Biochemist: The target is a plasmid stabilization protein from unclassified Chloroflexota.

Target sequence: MARAIRYHEQFRQDLDERVRWLARDRSPEQSESLQRELRAFIKRVTAFPGLGEEVEKIDTISYRVRLLGEPLPYLVWYSYDEADADGAVSLLMLLHEAQDRARFDPHRFDDE

Starting nanobody, numbered sequentially along the chain: QVQLQESGGGLVQPGGSLRLSCSASGSTKPFTFMGWYRQALGKQRELVANILTKGGAIYIDSVKGRFTISRDNAKNMVYLQMNSLKPEDTAVYFCNAFLVSFGGKIKMTQYWGQGTQVTVSS

Backbone model:
Amino acid sequence: MARAIRYHEQFRQDLDERVRWLARDRSPEQSESLQRELRAFIKRVTAFPGLGEEVEKIDTISYRVRLLGEPLPYLVWYSYDEADADGAVSLLMLLHEAQDRARFDPHRFDDE
Amino acid sequence: QVQLQESGGGLVQPGGSLRLSCSASGSTKPFTFMGWYRQALGKQRELVANILTKGGAIYIDSVKGRFTISRDNAKNMVYLQMNSLKPEDTAVYFCNAFLVSFGGKIKMTQYWGQGTQVTVSS
Repeated sequence: MARAIRYHEQFRQDLDERVRWLARDRSPEQSESLQRELRAFIKRVTAFPGLGEEVEKIDTISYRVRLLGEPLPYLVWYSYDEADADGAVSLLMLLHEAQDRARFDPHRFDDE
Repeated sequence: QVQLQESGGGLVQPGGSLRLSCSASGSTKPFTFMGWYRQALGKQRELVANILTKGGAIYIDSVKGRFTISRDNAKNMVYLQMNSLKPEDTAVYFCNAFLVSFGGKIKMTQYWGQGTQVTVSS
């Protein structure tokens, strides 16, 4: 049975910002491609939450990262509870790896 | 405190090779990923390659097939093997490392080396 999906506020902000940037500064087709790739990823990860590379585990919660397809070098961070087979997959944040041209903000998470 | 130190830059003929190395020290947590960025004169700094802890690598299109990133977690090192170098690869190359923490508030911290010059001159 596929798990439910939950969207962290940071992920929603990341996605909205990226969709707007692509539509404004690239093309609507690239924005649509990102959204299509994300939907495909969600379908896979809700069925197979161990898909990504585990970055950190706190208690039973696995925090993972996955590369979101070519030609879009996006990284999706997500988590799920390994002890709860019915628990949701939480999408945590979205980062474009080649964003130095588009903007990288080292203060994005306000930590230092 | 985290410190990144690059080495291996220099002057090379087109078609030549260089191997960049970066050592990382001072982290109390494993780096989520490490990588290389470059900045050519008058241009913005751009990603070249990143590598996750277990070897998943990302390259920009202009270097695919020519550059190989690798990581030695035991030595806390990241390497960039640059083959078939072209004049457009001329830049200052910066080592980069990220820590992402999920305990409590999501926290991302980025660290940079000082850079090493790579010059490909015909």

Structural biologist: Every structure and change in binding here is a prediction, not a measurement.

Biochemist: Is T32->I/V100->F predicted to be deleterious to binding?

Structural biologist: Yes, deleterious. T32 in CDR1 rests against target V55, and V100 in CDR3 grazes target E56, W77 and M93. The variant cannot be placed reliably, perhaps because the larger side chains crowd this surface. The starting design remains the template, our best so far.

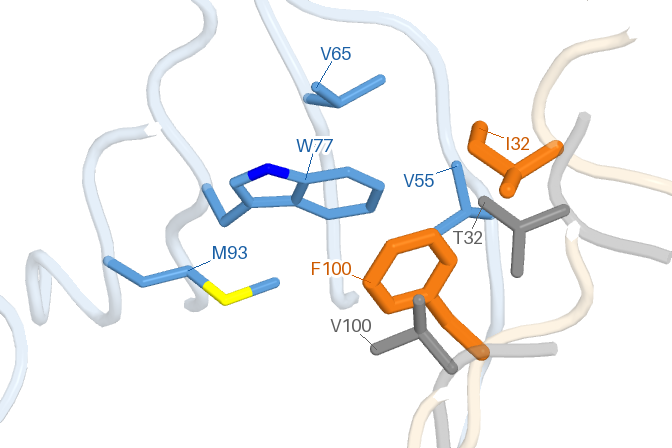
T32->I/V100->F near target V55, W77 and M93, with old side chains gray, new ones orange and target residues blue. These views use one predicted model apiece and draw its polar contacts as dashes; some don't hold up in repeat predictions, and the text doesn't count them.

Biochemist: Can the G103->R/Q110->N variant out-bind the template in the predictions?

Structural biologist: Yes, it can, and it becomes the template. In CDR3, the new arginine lies against target I58, which glycine only brushed. N110 trades contact with target F104 for a hydrogen bond to target R101. The binder also repositions, bringing its T32 and F98 onto target W77, so the credit is hard to assign.

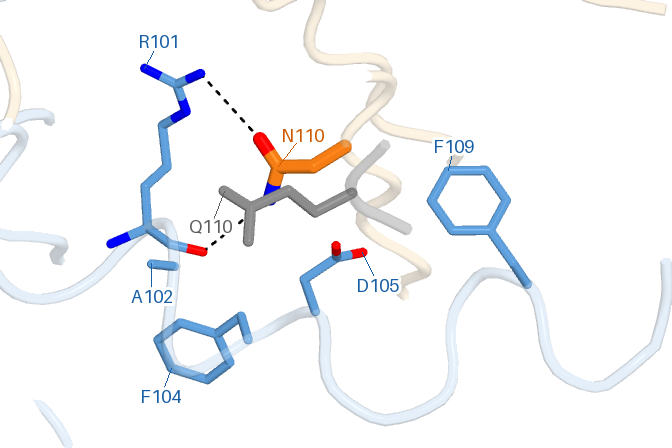
Q110->N near target R101 and F104.

Biochemist: With L52->Y/V100->L/F102->V, would predicted binding get stronger?

Structural biologist: No, it would weaken sharply, with no dependable model of the complex. L52 in CDR2 lightly touches target E53 and V65, and binder V100 meets target W77. Binder F102 fits among target Y63, W77, L92 and M93, a hydrophobic patch that valine probably cannot fill.

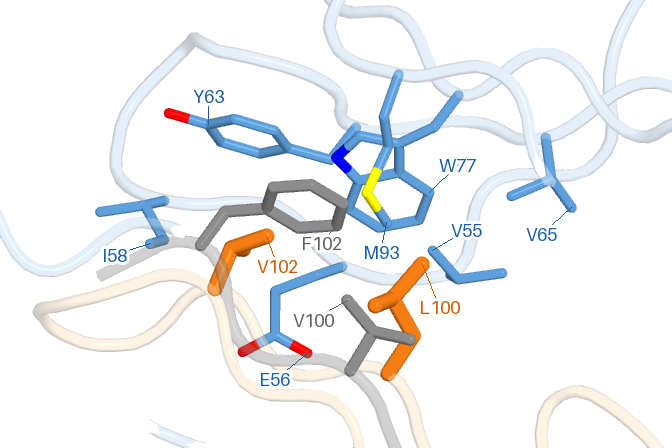
V100->L/F102->V near target Y63, W77 and M93.

Biochemist: How does F33->V/T53->R/K105->G stack up against the template on predicted binding?

Structural biologist: Far ahead, so it is the new template. In CDR2, R53 keeps the backbone hydrogen bond to target E53, lies along that acidic residue and reaches the backbone of target V55. In CDR1, V33 gives up most of phenylalanine's contact with target L75 and W77, while binder L52 gains L75 and binder Y37 bonds to the target's E97 backbone. The smaller residue may let its neighbours settle closer. Binder position 105 has no lasting contact either way.

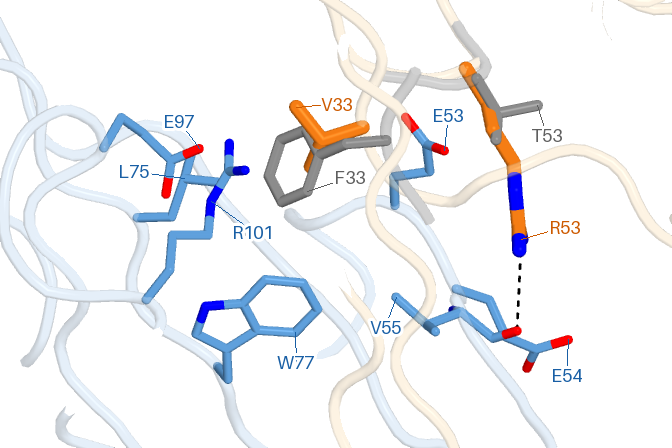
F33->V/T53->R near target E53, V55, L75 and W77.

Biochemist: True or false: I58->V/F102->I/R103->W is expected to cost some binding.

Structural biologist: True, a great deal, and no convincing arrangement emerges. Binder I58, in CDR2, contacts target L67, P73 and E97. Tryptophan cannot keep binder R103's salt bridge to target E56, and isoleucine lacks the ring that F102 sets against target Y63 and W77. Either loss could matter.

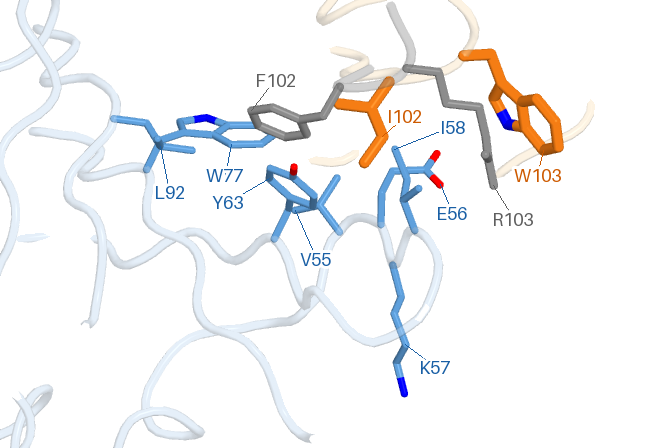
F102->I/R103->W near target E56, Y63 and W77.

Biochemist: Is F102->V/M108->D deleterious in the predictions?

Structural biologist: Yes, severely, and the binder's placement becomes uncertain. Besides losing the ring, it puts a charge where M108 in CDR3 meets target M93 and F104, likely an unfavorable setting for aspartate.

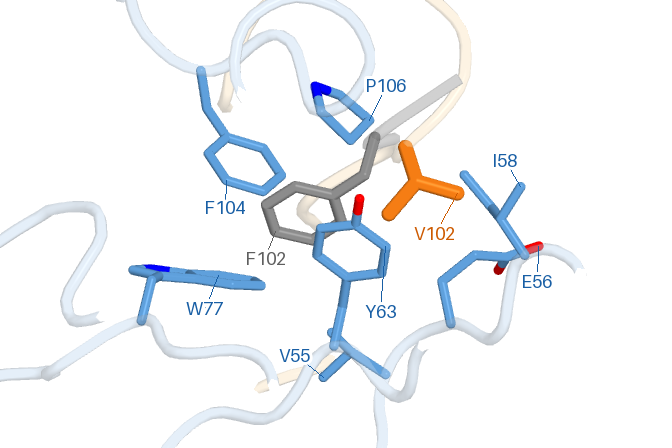
F102->V near target V55, Y63 and W77.

Biochemist: Can N50->K/A57->I/F98->E be expected to out-bind the template?

Structural biologist: No, it falls short. Binder F98 sits against target W77, L95 and R101, whereas glutamate finds no steady partner, plausibly because the patch is largely hydrophobic. In CDR2, K50 loses asparagine's hydrogen bond to target E97 despite its complementary charge, and position 57 still only skims target L67.

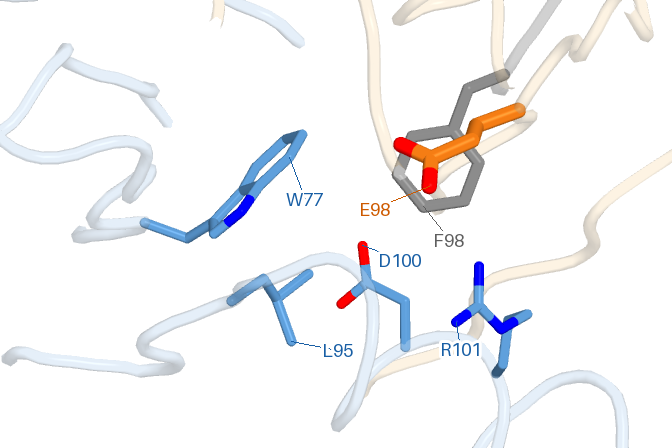
F98->E near target W77, L95 and R101.

Biochemist: If the binder carried L52->G/I58->V/R103->H, would modelled binding strengthen?

Structural biologist: No, it would weaken greatly, leaving no trustworthy pose. Glycine removes the side chain covering target V65 and L75, valine trims the one beside target L67, and histidine is a poor substitute in the salt bridge to target E56.

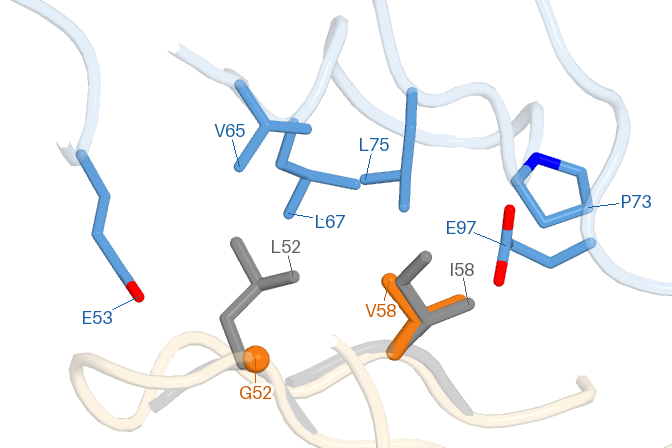
L52->G/I58->V laid onto the template's pose, near target V65, L67 and L75.

Biochemist: How does K29->Y/V33->A/M108->I compare on predicted binding?

Structural biologist: Far behind. In CDR1, position 29 loses a faint contact with target E56, and position 33 loses those with target L75 and E97. Binder I108 still meets target M93 and F104, though binder N110's hydrogen bond to target R101 disappears. These modest changes don't explain so large a drop.

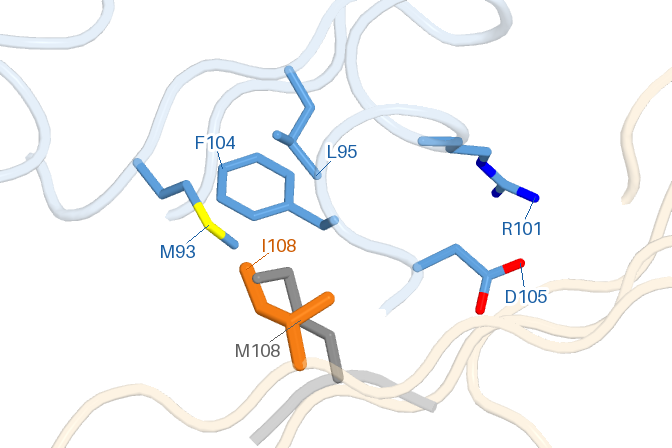
M108->I near target M93, R101 and F104.

Biochemist: True or false: R53->Y/N96->Q would cost predicted binding.

Structural biologist: True, and heavily. Tyrosine hardly reaches target E53 and loses arginine's hydrogen bonds to E53 and V55, the likelier cause. In CDR3, Q96 preserves the bond to target R101, although binder N110 loses its own.

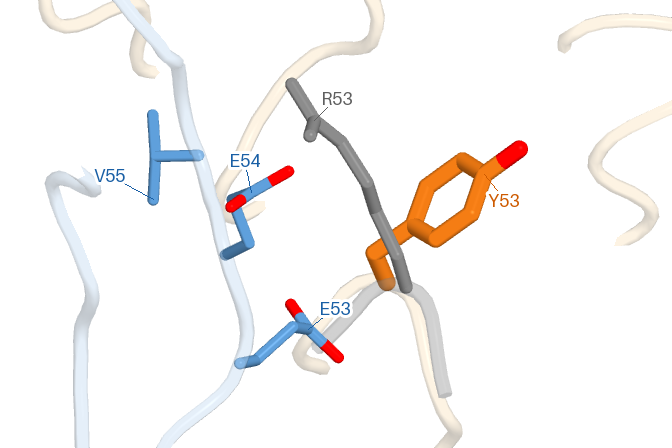
R53->Y near target E53 and V55.

Biochemist: Is T32->S/K54->G/I58->N computed to be deleterious?

Structural biologist: Yes, strongly. Binder S32 keeps target V55 but loses W77. In CDR2, G54 retains the backbone bond to target E53 without lysine's side-chain contact. Binder N58 loses target E97 and sets a polar amide against nonpolar L67 and P73. The losses may add up.

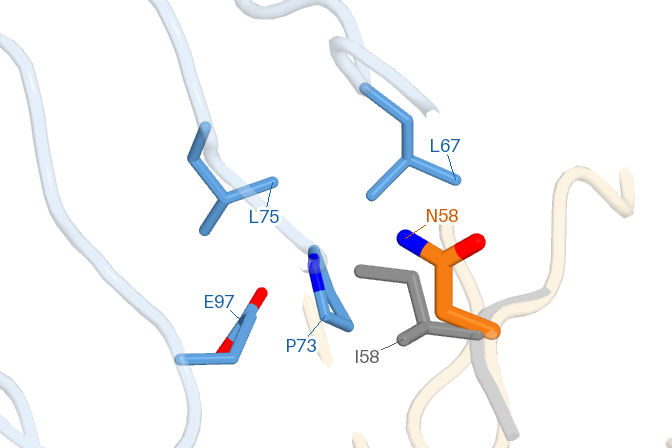
I58->N near target L67, P73 and E97.

Biochemist: Can L52->Q/I58->L/V100->A out-bind the template in the predictions?

Structural biologist: No, it falls far short and has no reliable placement. Glutamine brings polarity to target V65 and L75, leucine reshapes the side chain by target L67, and alanine offers target W77 less surface. Any of them could be responsible.

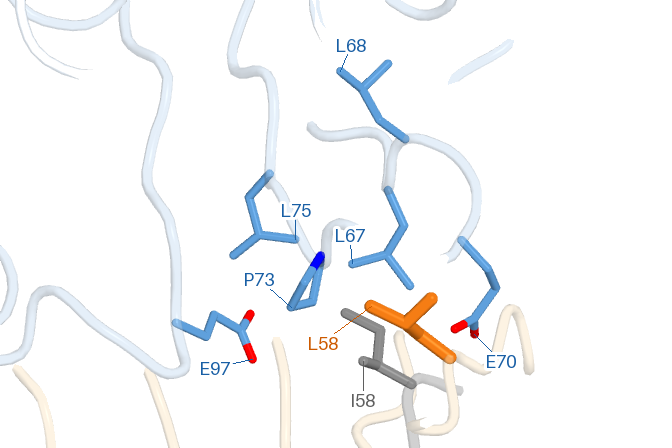
I58->L near target L67, P73 and E97.

Biochemist: With I58->V/N110->W, would predicted binding get stronger?

Structural biologist: No, it would stay about the same, so the template stands. Binder V58 keeps target L67 and P73 but loses E97. Binder W110 exchanges the bond to target R101 for contact with A98 and Q99 and hydrogen bonds to Q99 and D100, as the binder moves. Valine is tolerable here, which casts suspicion on its earlier companions.

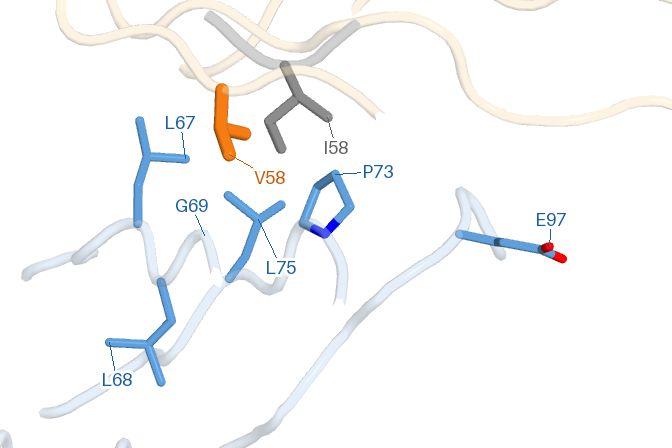
I58->V near target L67, P73 and E97.

Biochemist: How does K29->R/I58->A/M108->T stack up on predicted binding?

Structural biologist: Ahead, and it becomes the template. Binder T108 keeps target M93, leaves F104 and hydrogen-bonds to the backbone of Q99 and R101, which methionine's side chain did not do. Binder A58 still reaches target L67 and P73, while binder R29 has no stable contact. The binder resettles, with its V33 against target W77 and its Y37 bonded to the target's A98 backbone. Threonine's hydroxyl is a plausible contributor, but it is not tested alone.

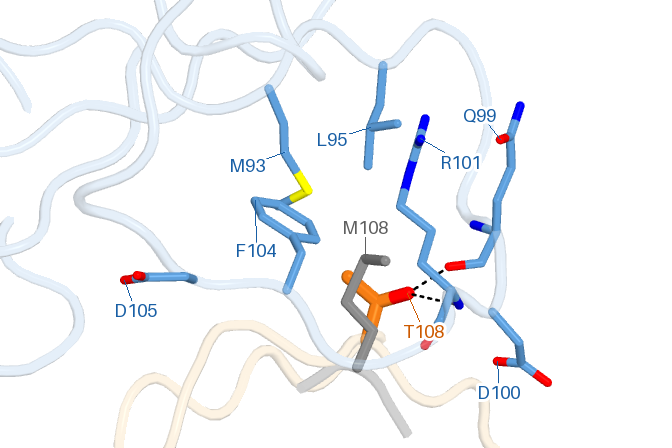
M108->T near target M93, Q99 and R101.

Biochemist: True or false: T32->N/F98->L/T109->Y is expected to cost binding.

Structural biologist: False; binding is roughly retained, and the template stays. Binder N32 touches target W77 as well as V55. Binder L98 keeps W77 but loses target L95 and A98, so a smaller hydrophobic residue seems acceptable. Position 109 in CDR3 loses only a slight contact with target D100.

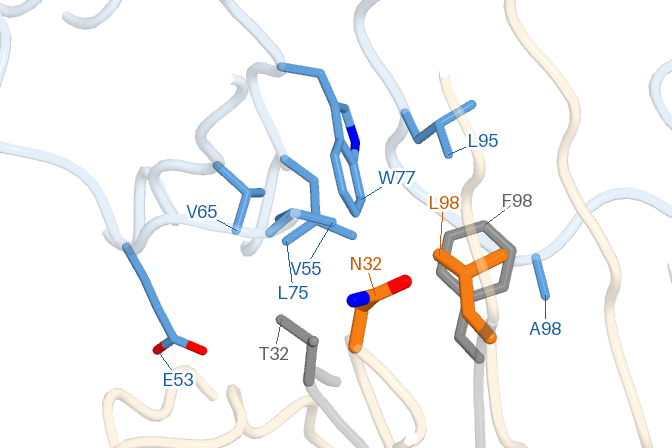
T32->N/F98->L near target V55, W77 and L95.

Biochemist: Is T32->N/S101->T predicted to be deleterious?

Structural biologist: No, it is about neutral and is not carried forward. Asparagine meets target V55 as threonine does, and position 101 in CDR3 grazes target E56 either way.

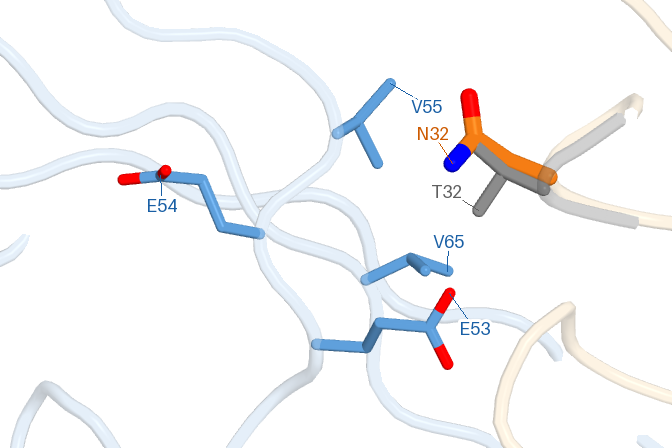
T32->N near target E53 and V55.

Biochemist: Can L52->K/R53->K/G56->E out-bind the template in the predictions?

Structural biologist: No, it falls far short, with no credible pose. Charges replace binder L52, against target V65 and L67, and CDR2's G56, beside L67, probably a poor match for those hydrophobic residues. Lysine might also fail to reproduce binder R53's salt bridge to target E53.

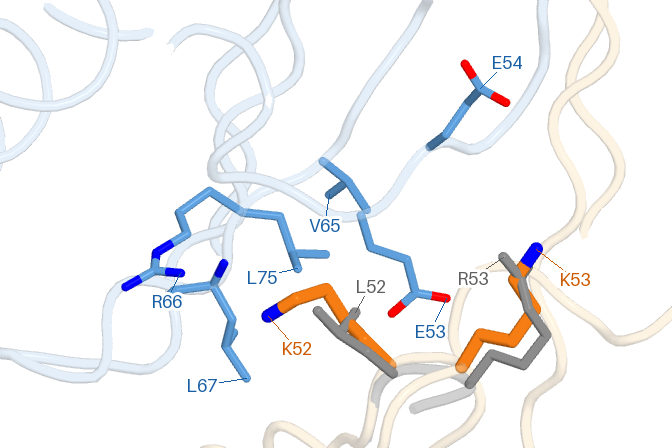
L52->K/R53->K laid onto the template's pose, near target E53, V65 and L67.

Biochemist: Which design is best overall?

Structural biologist: The one carrying K29->R/F33->V/T53->R/I58->A/G103->R/K105->G/M108->T/Q110->N. It is predicted to bind far better than the start, with a confidently modelled interface.

Final sequence: QVQLQESGGGLVQPGGSLRLSCSASGSTRPFTVMGWYRQALGKQRELVANILRKGGAAYIDSVKGRFTISRDNAKNMVYLQMNSLKPEDTAVYFCNAFLVSFRGGIKTTNYWGQGTQVTVSS

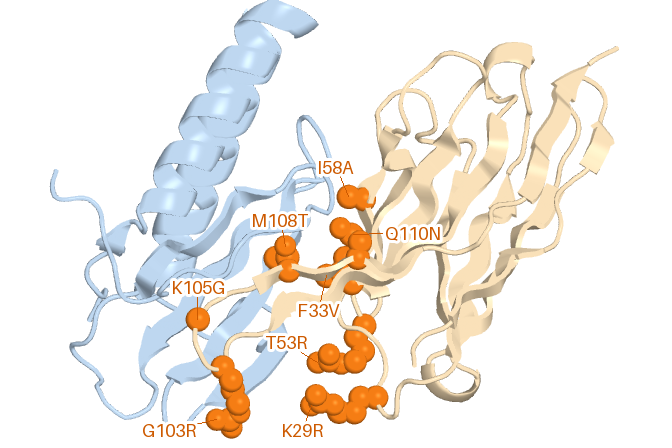
The whole final complex, with the target pale blue, the binder pale orange and side chains that differ from the start as orange spheres.

Biochemist: What does this target want from a binder?

Structural biologist: The predictions favor hydrophobic cover for its strands: binder F102 against target V55, Y63 and W77, binder V100 against W77 and M93, and binder L52 against V65 and L67. Every variant altering those three positions fares worse, though always alongside other mutations. Binder position 98 suits phenylalanine or leucine, and small nonpolar residues suffice at 33 and 58.

Around that core, they favor arginine at binder 53, facing target E53, and at binder 103, against target I58. Binder K54 also lies along target E53, and framework K64 pairs with target E70. Hydrogen bonds from binder Y37, T108 and N110 hold the target's loop from A98 to R101.

Avoid losing the ring at binder 102, resizing 100, replacing the leucine at 52, or putting acidic residues at 98 and 108, where they would face hydrophobic surface.